Interviewer: What is the target, and where does the antibody sit?

Designer: It is a carrier domain-containing protein from Pseudomonadota. The antibody Fv is modelled against helices and loops that mix acidic and hydrophobic side chains. All structures and binding changes here are computed predictions, not measurements.

Interviewer: The target sequence is: MNDIEERLYALLIQEIPVSREGLTRDTTLEEIGLDSLATIEFMFQIEDQLGIRFDQTGTPPKTLGDVFDEVHAKLAEA

The starting antibody is: VH: QVQLVQSGAEVKKPGASVKVSCKAFGYTFTDHALHWVRQAPGQGLEWVGWILLRRGMTNYAQKFQGRVTMTRDTSISTAYMELSRLRSDDTAVYYCARLHIGGGYTDIWGQGTMVTVSS VL: DIQMTQSPSSVSASVGDRVTIACRASESSRKYLNWYQQRPGKAPQLLIYAITILESGVPSRFSGSGSGTDFTLTINSLQPEDFATYYCQQVIDFLRTFGGGTKLEIK

Modelled complex:
């Protein structure tokens, strides 16, 4: 079930002026206007919403799918 | 009205510290990152560092590592930059500036705070 | 470290002239290469972001172009209020690097 991913899309469009239509896991953060700093802020909001904590030592994510994969991994650890 | 209002001018001696404040009005303070930029008299803009306001995460330009500390008090929508071990070449106008919510560029600047370091 | 070189460092031009300011980066830019205008005694103001996009309220006589490491700001039909210093800025990862500035003096 992709309920979590749809929640993450909802969070994204609340924070960033982009429509839900056309967003996919392959969508890059750059093409929707997120630089590295804004990506960190987005991931912080995900942490707060879901009660998880990302590792801050890994390679920065490049796509929405990369972010979603980290979310799935962290939720699986609980 | 969205604006950033900075503390007043400071005169300091070499070796002292200065703490400049930046109060945000008209928007949700923690939704935007802030960064600090300085400008020595007659010189260009020099980036000092940024702060993410929700958790206070910071990143400083290498030139300022070990001398600058950026903090905030979210209860009063105020950010601070403290620069220690001041020297004459730290004389500059210090700006706080708001990043666009998606990052990438600066959409609001404070009025600047003149810091003069003289013996 | 990212370095930005602006040229010229200063330029004198007449009202009505076309002025072009160049910015060269030591590393290829990503999405965000920005231009700021600073009038004497004032804080900088955003002029152009993401290479080509004019900030709200910026006159259409301003335009930005470029790619990779080479970027330009063009002012068509120079006006007296355009007397200012112009800065480019590159954003790569967490770093925000300004060019050295170009002072535009109106004859």
């Amino acid at each position: 079930m992709n309920d979590i991913e749809e929640r993450l899309y909802a969070l994204l469009i609340q924070e960033i002026p982009v429509s839900r239509e056309g967003l996919t896991r392959d969508t890059t953060l750059e093409e929707i206007g997120l630089d590295s700093l804004a990506t960190i802020e987005f991931m912080f909001q995900i942490e707060d919403q879901l009660g998880i904590r990302f590792d801050q030592t890994g390679t920065p994510p490049k796509t929405l799918g990369d972010v979603f994969d980290e979310v799935h991994a962290k939720l699986a650890e609980a | 009205q969205v604006q950033l209002v900075q503390s007043g001018a400071e005169v300091k001696k070499p070796g002292a510290s200065v703490k400049v404040s930046c109060k945000a009005f008209g928007y949700t303070f923690t939704d935007h990152a802030l960064h600090w930029v300085r400008q020595a008299p007659g010189q260009g803009l020099e980036w000092v560092g940024w702060i993410l306001l929700r958790r206070g995460m910071t990143n400083y330009a290498q030139k300022f590592q070990g001398r600058v500390t950026m903090t905030r008090d979210t209860s009063i929508s105020t950010a601070y930059m403290e620069l220690s071990r001041l020297r004459s070449d730290d004389t500059a106008v210090y700006y706080c500036a708001r990043l666009h919510i998606g990052g990438g560029y600066t959409d609001i600047w404070g009025q600047g705070t003149m810091v003069t370091v003289s013996s | 470290d990212i370095q930005m070189t602006q040229s010229p460092s200063s330029v004198s031009a007449s009202v009505g002239d076309r002025v072009t300011i160049a910015c060269r980066a030591s590393e290829s830019s990503r999405k965000y290469l920005n231009w700021y205008q600073q009038r004497p005694g004032k804080a900088p103001q955003l002029l152009i972001y993401a290479i080509t996009i004019l900030e709200s309220g910026v006159p259409s006589r301003f335009s930005g172009s470029g790619s990779g490491t080479d970027f330009t700001l063009t002012i068509n039909s120079l006006q007296p209020e355009d007397f200012a210093t112009y800065y480019c800025q590159q954003v790569i990862d967490f770093l925000r690097t300004f060019g050295g500035g170009t002072k535009l003096e109106i004859k």

Numbering is sequential along each chain; H: and L: mark the heavy and light chains, and target residues have no prefix. What does L:K31F + L:F94H do?

Designer: L:K31 touches G33 and makes a backbone hydrogen bond to E30, while L:F94 rests against S36, L37 and I40. The design is predicted to bind more weakly than the start. Its placement is uncertain, so lost hydrophobic contact is only a possible reason.

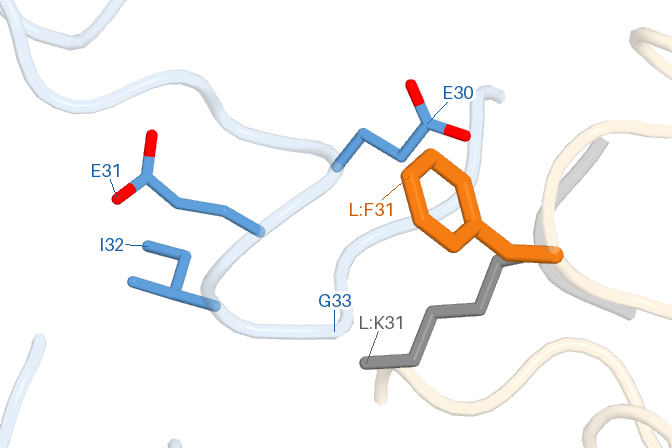
L:K31F is overlaid on the earlier pose near E30 and G33, with the old side chain gray, the new one orange and target residues blue. In every panel, a dashed line is a polar contact in that particular model; a bond that most other predictions lack is treated as absent in the text.

Interviewer: And H:G102V + L:D93L?

Designer: H:G102 shares a backbone hydrogen bond with D35, and L:D93 grazes S36. Predicted affinity is lower, with no reliable geometry to explain why.

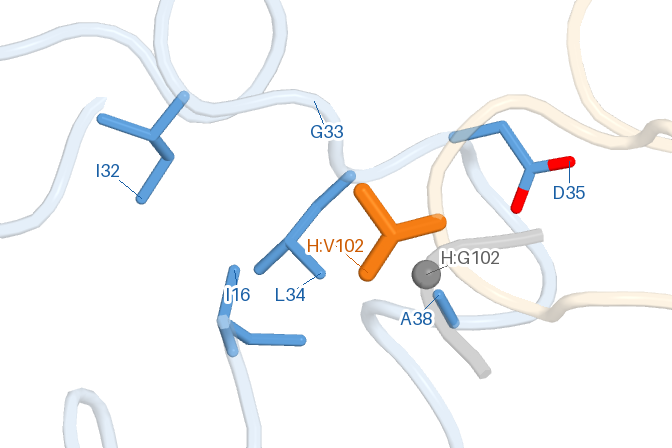
H:G102V is overlaid on the earlier pose near L34 and D35.

Interviewer: What about H:R54K?

Designer: The arginine forms a salt bridge with E41 and touches Q45. Lysine is expected to hurt. Its contacts are unresolved, but the result suggests that positive charge alone is insufficient here.

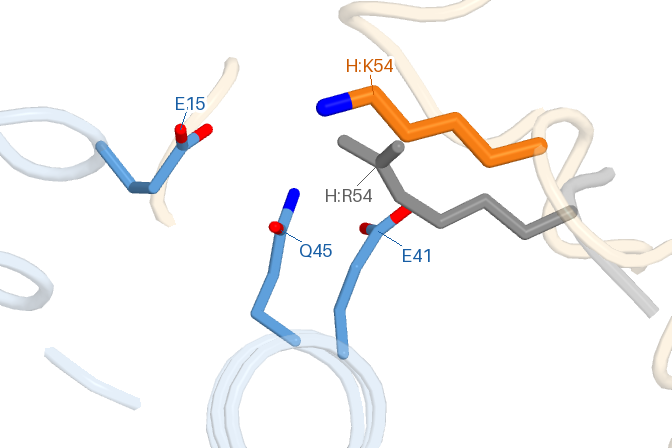
H:R54K is shown with E15, E41 and Q45.

Interviewer: And H:R54K + H:G103S?

Designer: Besides that arginine, this replaces a glycine that brushes D35 and A38. It is less likely to bind than the start, by the model. No dependable pose emerges, and serine evidently does not make up for the lysine.

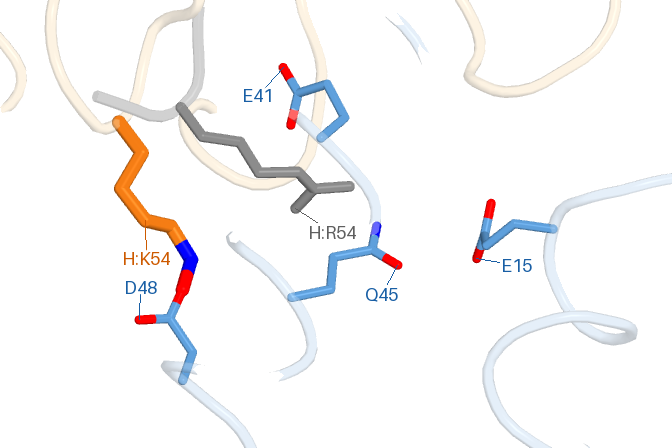
H:R54K is shown with E41, Q45 and D48.

Interviewer: How does H:D31R + L:Y32F fare?

Designer: H:D31 sits near E15, another negative charge, and L:Y32 hydrogen-bonds to the backbone of G33. The design is predicted to bind more tightly and becomes the running best. H:R31 now forms a salt bridge with E15, while L:F32 lies against E30, G33 and D35. Turning repulsion into attraction is a plausible reason, though either substitution could contribute.

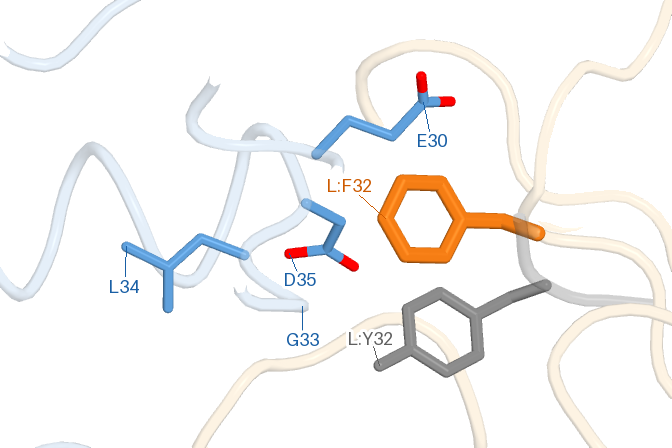
L:Y32F is shown with E30, G33 and D35.

Interviewer: From there, what does H:G102Y do?

Designer: Glycine offers only its backbone bond to D35. With tyrosine, predicted affinity is higher, so it is carried forward. That bond goes, but the ring reaches E15, I16, L34, A38, E41 and F42, and the residue hydrogen-bonds to Q45 and the backbone of F42. Nearby, H:R54 gains F44 and a salt bridge with D48. Tyrosine probably fills space that glycine leaves empty.

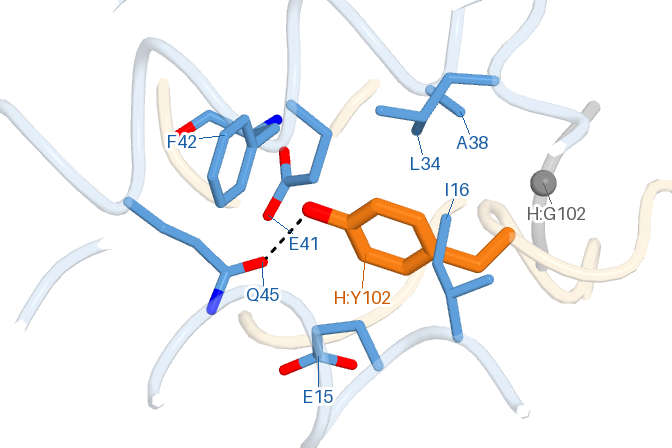
H:G102Y is shown with I16, L34, F42 and Q45.

Interviewer: And H:Y102M + L:K31H?

Designer: The tyrosine has those ring contacts and hydrogen bonds, while L:K31 now has no steady partner. The pair is expected to hurt. Methionine retains E15, L34, E41 and F42 but neither hydrogen bond, and histidine only skims G33. The reduced fit at H:102 may be responsible.

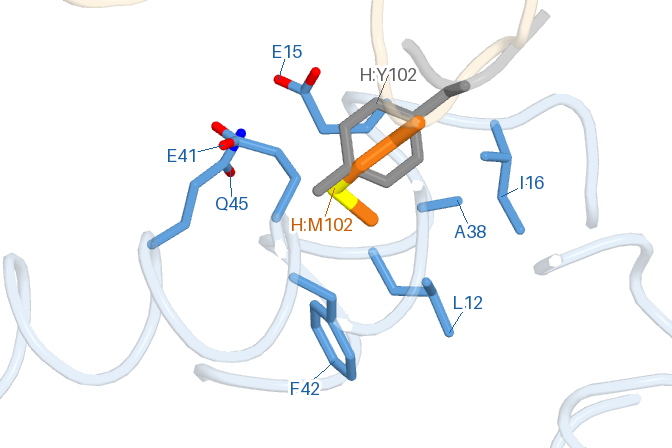
H:Y102M is shown with E15, E41 and F42.

Interviewer: What about H:R54M + H:Y102T?

Designer: Alongside the same tyrosine, this replaces an arginine that pairs with E41 and D48 and touches F44 and Q45. Predicted affinity is far lower. Methionine keeps only F44; threonine meets G33 and L34 and restores the backbone bond to D35. Losing both the salt bridges and the ring probably outweighs that bond.

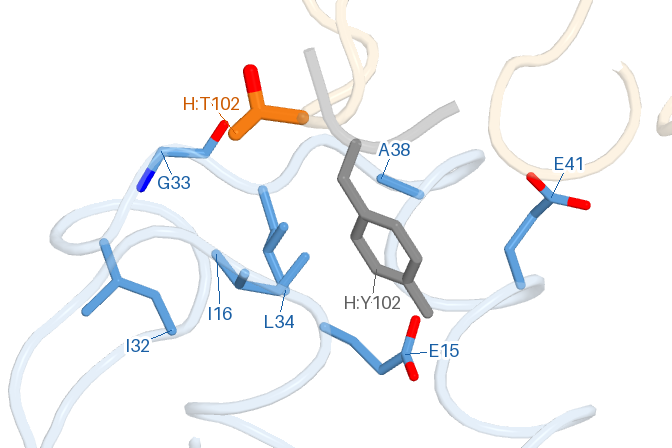
H:Y102T is shown with G33, L34 and A38.

Interviewer: What happens with L:R96L?

Designer: L:R96 makes a salt bridge with D35. The design is predicted to bind more weakly. Leucine finds no lasting contact, and although L:K31 now pairs with D35, that appears insufficient to compensate.

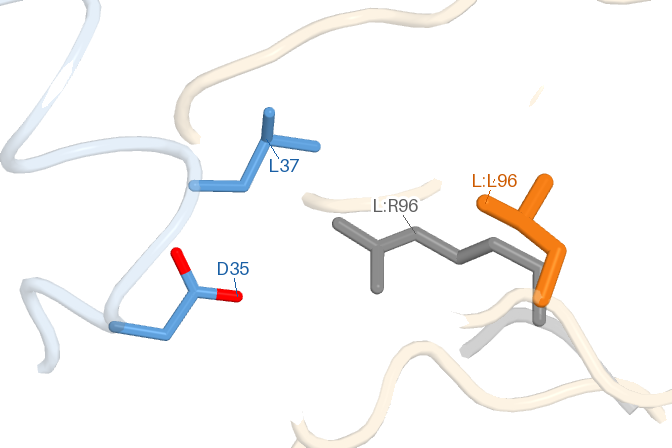
L:R96L is shown with D35 and L37.

Interviewer: And H:L52I + H:G103F?

Designer: At this point H:L52 touches L37 and F44, and H:G103 has no consistent partner. This design is more likely to bind, by the model, and becomes the running best. Isoleucine adds I40, while phenylalanine lies against G33 and shares a backbone hydrogen bond with it. The neighbours adjust: H:A33 gains a backbone bond to E41, H:R54 loses its bridge to E41, and H:Y102 trades E15 for P17. Fuller coverage of the helix and loop may explain the gain, but neither substitution is isolated.

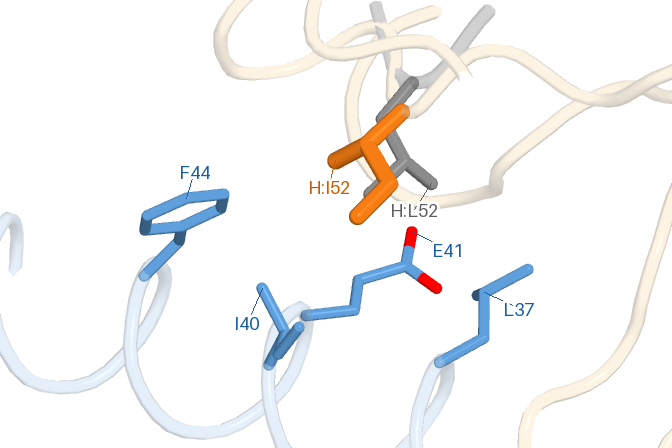
H:L52I is shown with L37, I40 and F44.

Interviewer: How about H:R55Y?

Designer: H:R55 leans on F44 and pairs with E47 and D48, though it lies near the target's positive R53. Tyrosine is expected to hurt greatly. It keeps F44 and hydrogen-bonds to E47, but both salt bridges disappear. They seem to matter more than any relief from repulsion.

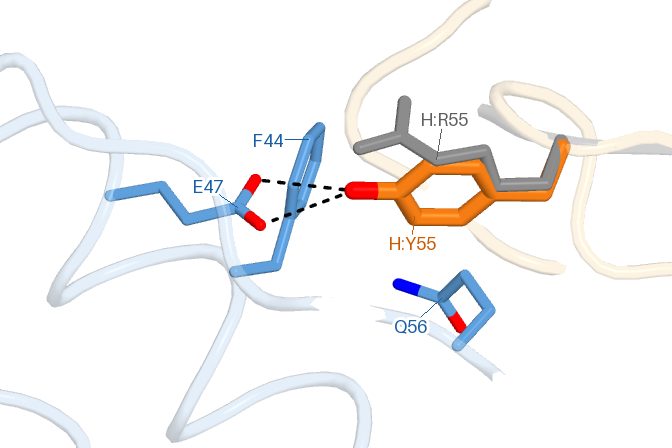
H:R55Y is shown near F44 and E47, with the old binder overlaid on the new pose.

Interviewer: What does L:R96N do?

Designer: In the running best, this arginine touches L37 as well as pairing with D35. Predicted affinity is much lower. Asparagine holds neither partner, probably because it is short and uncharged.

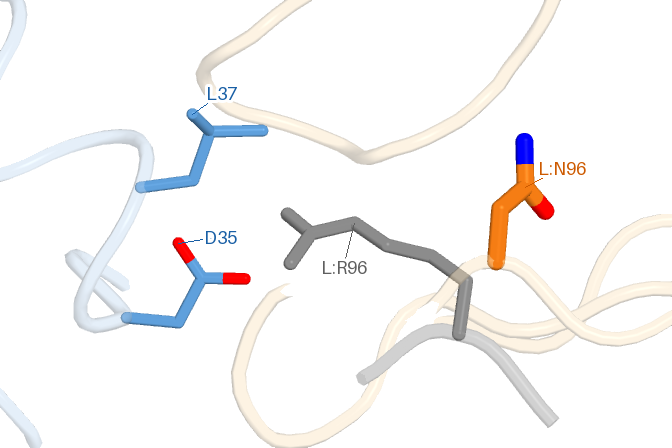
L:R96N is shown with D35 and L37.

Interviewer: And H:R31D + H:R54K?

Designer: H:R31 pairs with E15; H:R54 pairs with D48 and lies along F44 and Q45. The design is predicted to bind far more weakly. Aspartate loses the E15 bridge and merely grazes E41, while lysine keeps only its bridge to D48. Both losses plausibly contribute.

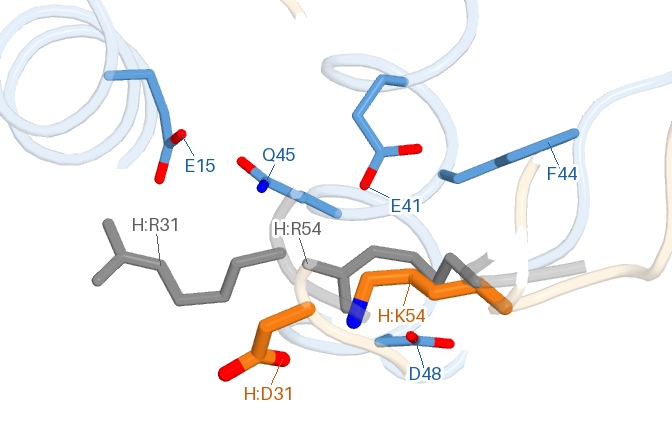
H:R31D + H:R54K is shown with E15, E41, F44 and D48.

Interviewer: What about H:M57Y + L:R96N?

Designer: H:M57 covers I40 and F44, and L:R96 engages D35 and L37. By the model, this design is much less likely to bind. The pose shifts, tyrosine keeps methionine's partners, and asparagine again has none. L:R96N alone is already costly, so the effect of tyrosine remains unclear.

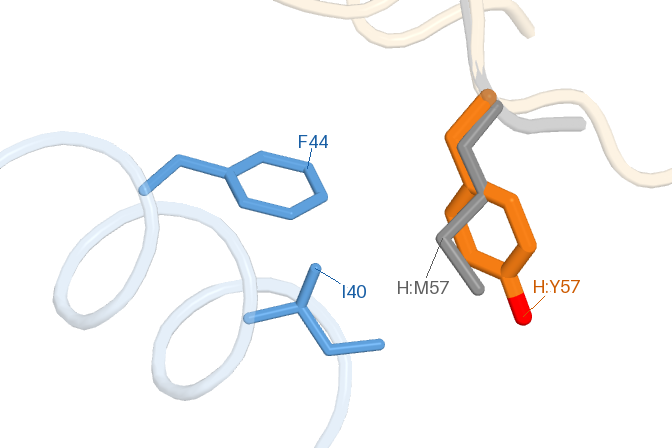
H:M57Y is shown with I40 and F44.

Interviewer: How does H:R55H + H:Y102L fare?

Designer: H:R55 engages F44, E47 and D48, and H:Y102 now sits against I16, P17, I32 and G33. The pair is expected to hurt substantially. Histidine retains only F44, and leucine loses I32. The missing salt bridges are a likely cause, as with H:R55Y, although leucine may add to the loss.

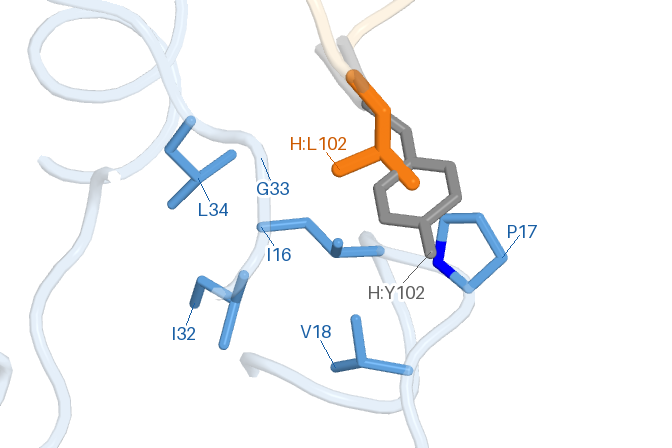
H:Y102L is shown with I16, P17, I32 and G33.

Interviewer: And L:R96T?

Designer: This replaces the arginine at D35 and L37, and predicted affinity is far lower. Threonine makes no stable contact. Like leucine and asparagine, it presumably lacks the reach and charge that suit D35.

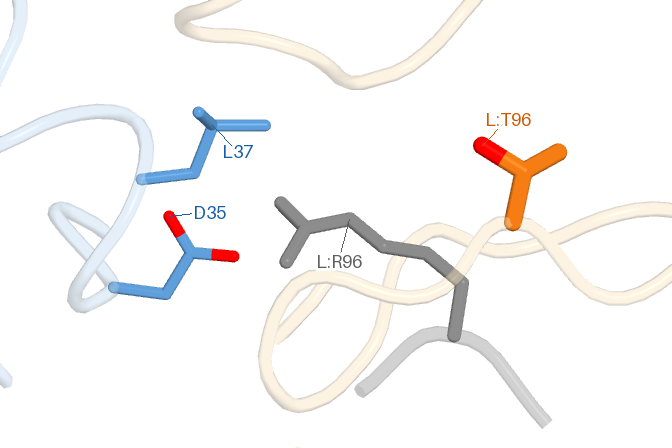
L:R96T is shown with D35 and L37.

Interviewer: What does H:R54K alone do in this background?

Designer: The arginine contacts F44 and Q45 and bridges to D48. The design is predicted to bind much more weakly. Lysine preserves the bridge but loses F44 and Q45, and the bond between H:A33 and E41 also goes. Arginine's broad, flat tip probably supplies contact that lysine cannot.

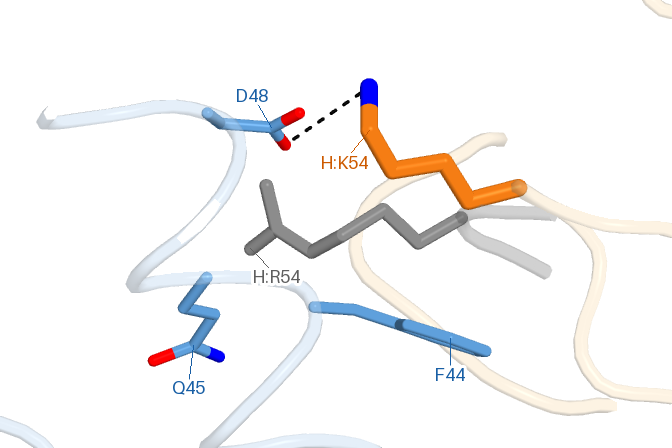
H:R54K is shown with F44, Q45 and D48.

Interviewer: Which design is best overall?

Designer: The one carrying H:D31R + H:L52I + H:G102Y + H:G103F + L:Y32F. Its predicted affinity is far higher than the start's, and its interface is modelled with confidence.

Its sequence is: VH: QVQLVQSGAEVKKPGASVKVSCKAFGYTFTRHALHWVRQAPGQGLEWVGWIILRRGMTNYAQKFQGRVTMTRDTSISTAYMELSRLRSDDTAVYYCARLHIYFGYTDIWGQGTMVTVSS VL: DIQMTQSPSSVSASVGDRVTIACRASESSRKFLNWYQQRPGKAPQLLIYAITILESGVPSRFSGSGSGTDFTLTINSLQPEDFATYYCQQVIDFLRTFGGGTKLEIK

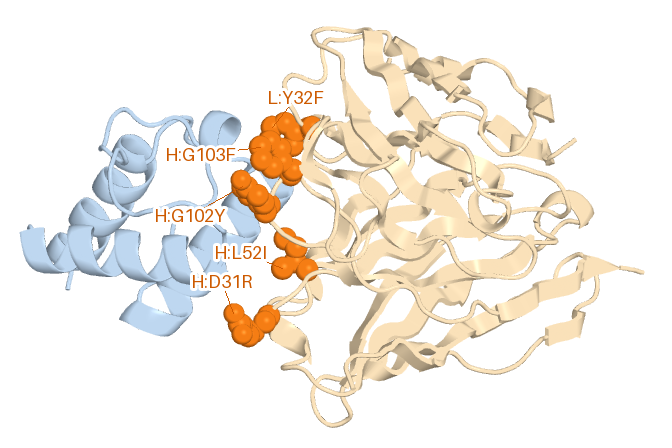
The whole final complex shows the target in pale blue, the binder in pale orange and side chains that differ from the start as orange spheres.

Interviewer: What does this target want from a binder?

Designer: The predictions favor arginines facing its acids: H:R54 at D48, H:R55 at E47 and D48, and L:R96 at D35. H:R31 at E15 fits that pattern, though its evidence comes from paired substitutions.

Between those charges, hydrophobic H:W50, H:I52, H:M57 and L:F94 cover the patch formed by L37, I40 and F44. Aromatic residues meet the loops, with the clearest support for H:Y102; H:F103 and L:F32 are favored only as parts of pairs.

The predictions argue against a smaller side chain in place of H:Y102, an acid facing E15, and neutral replacements for the bridging arginines. At H:54, even lysine is disfavored, so shape appears to matter along with charge.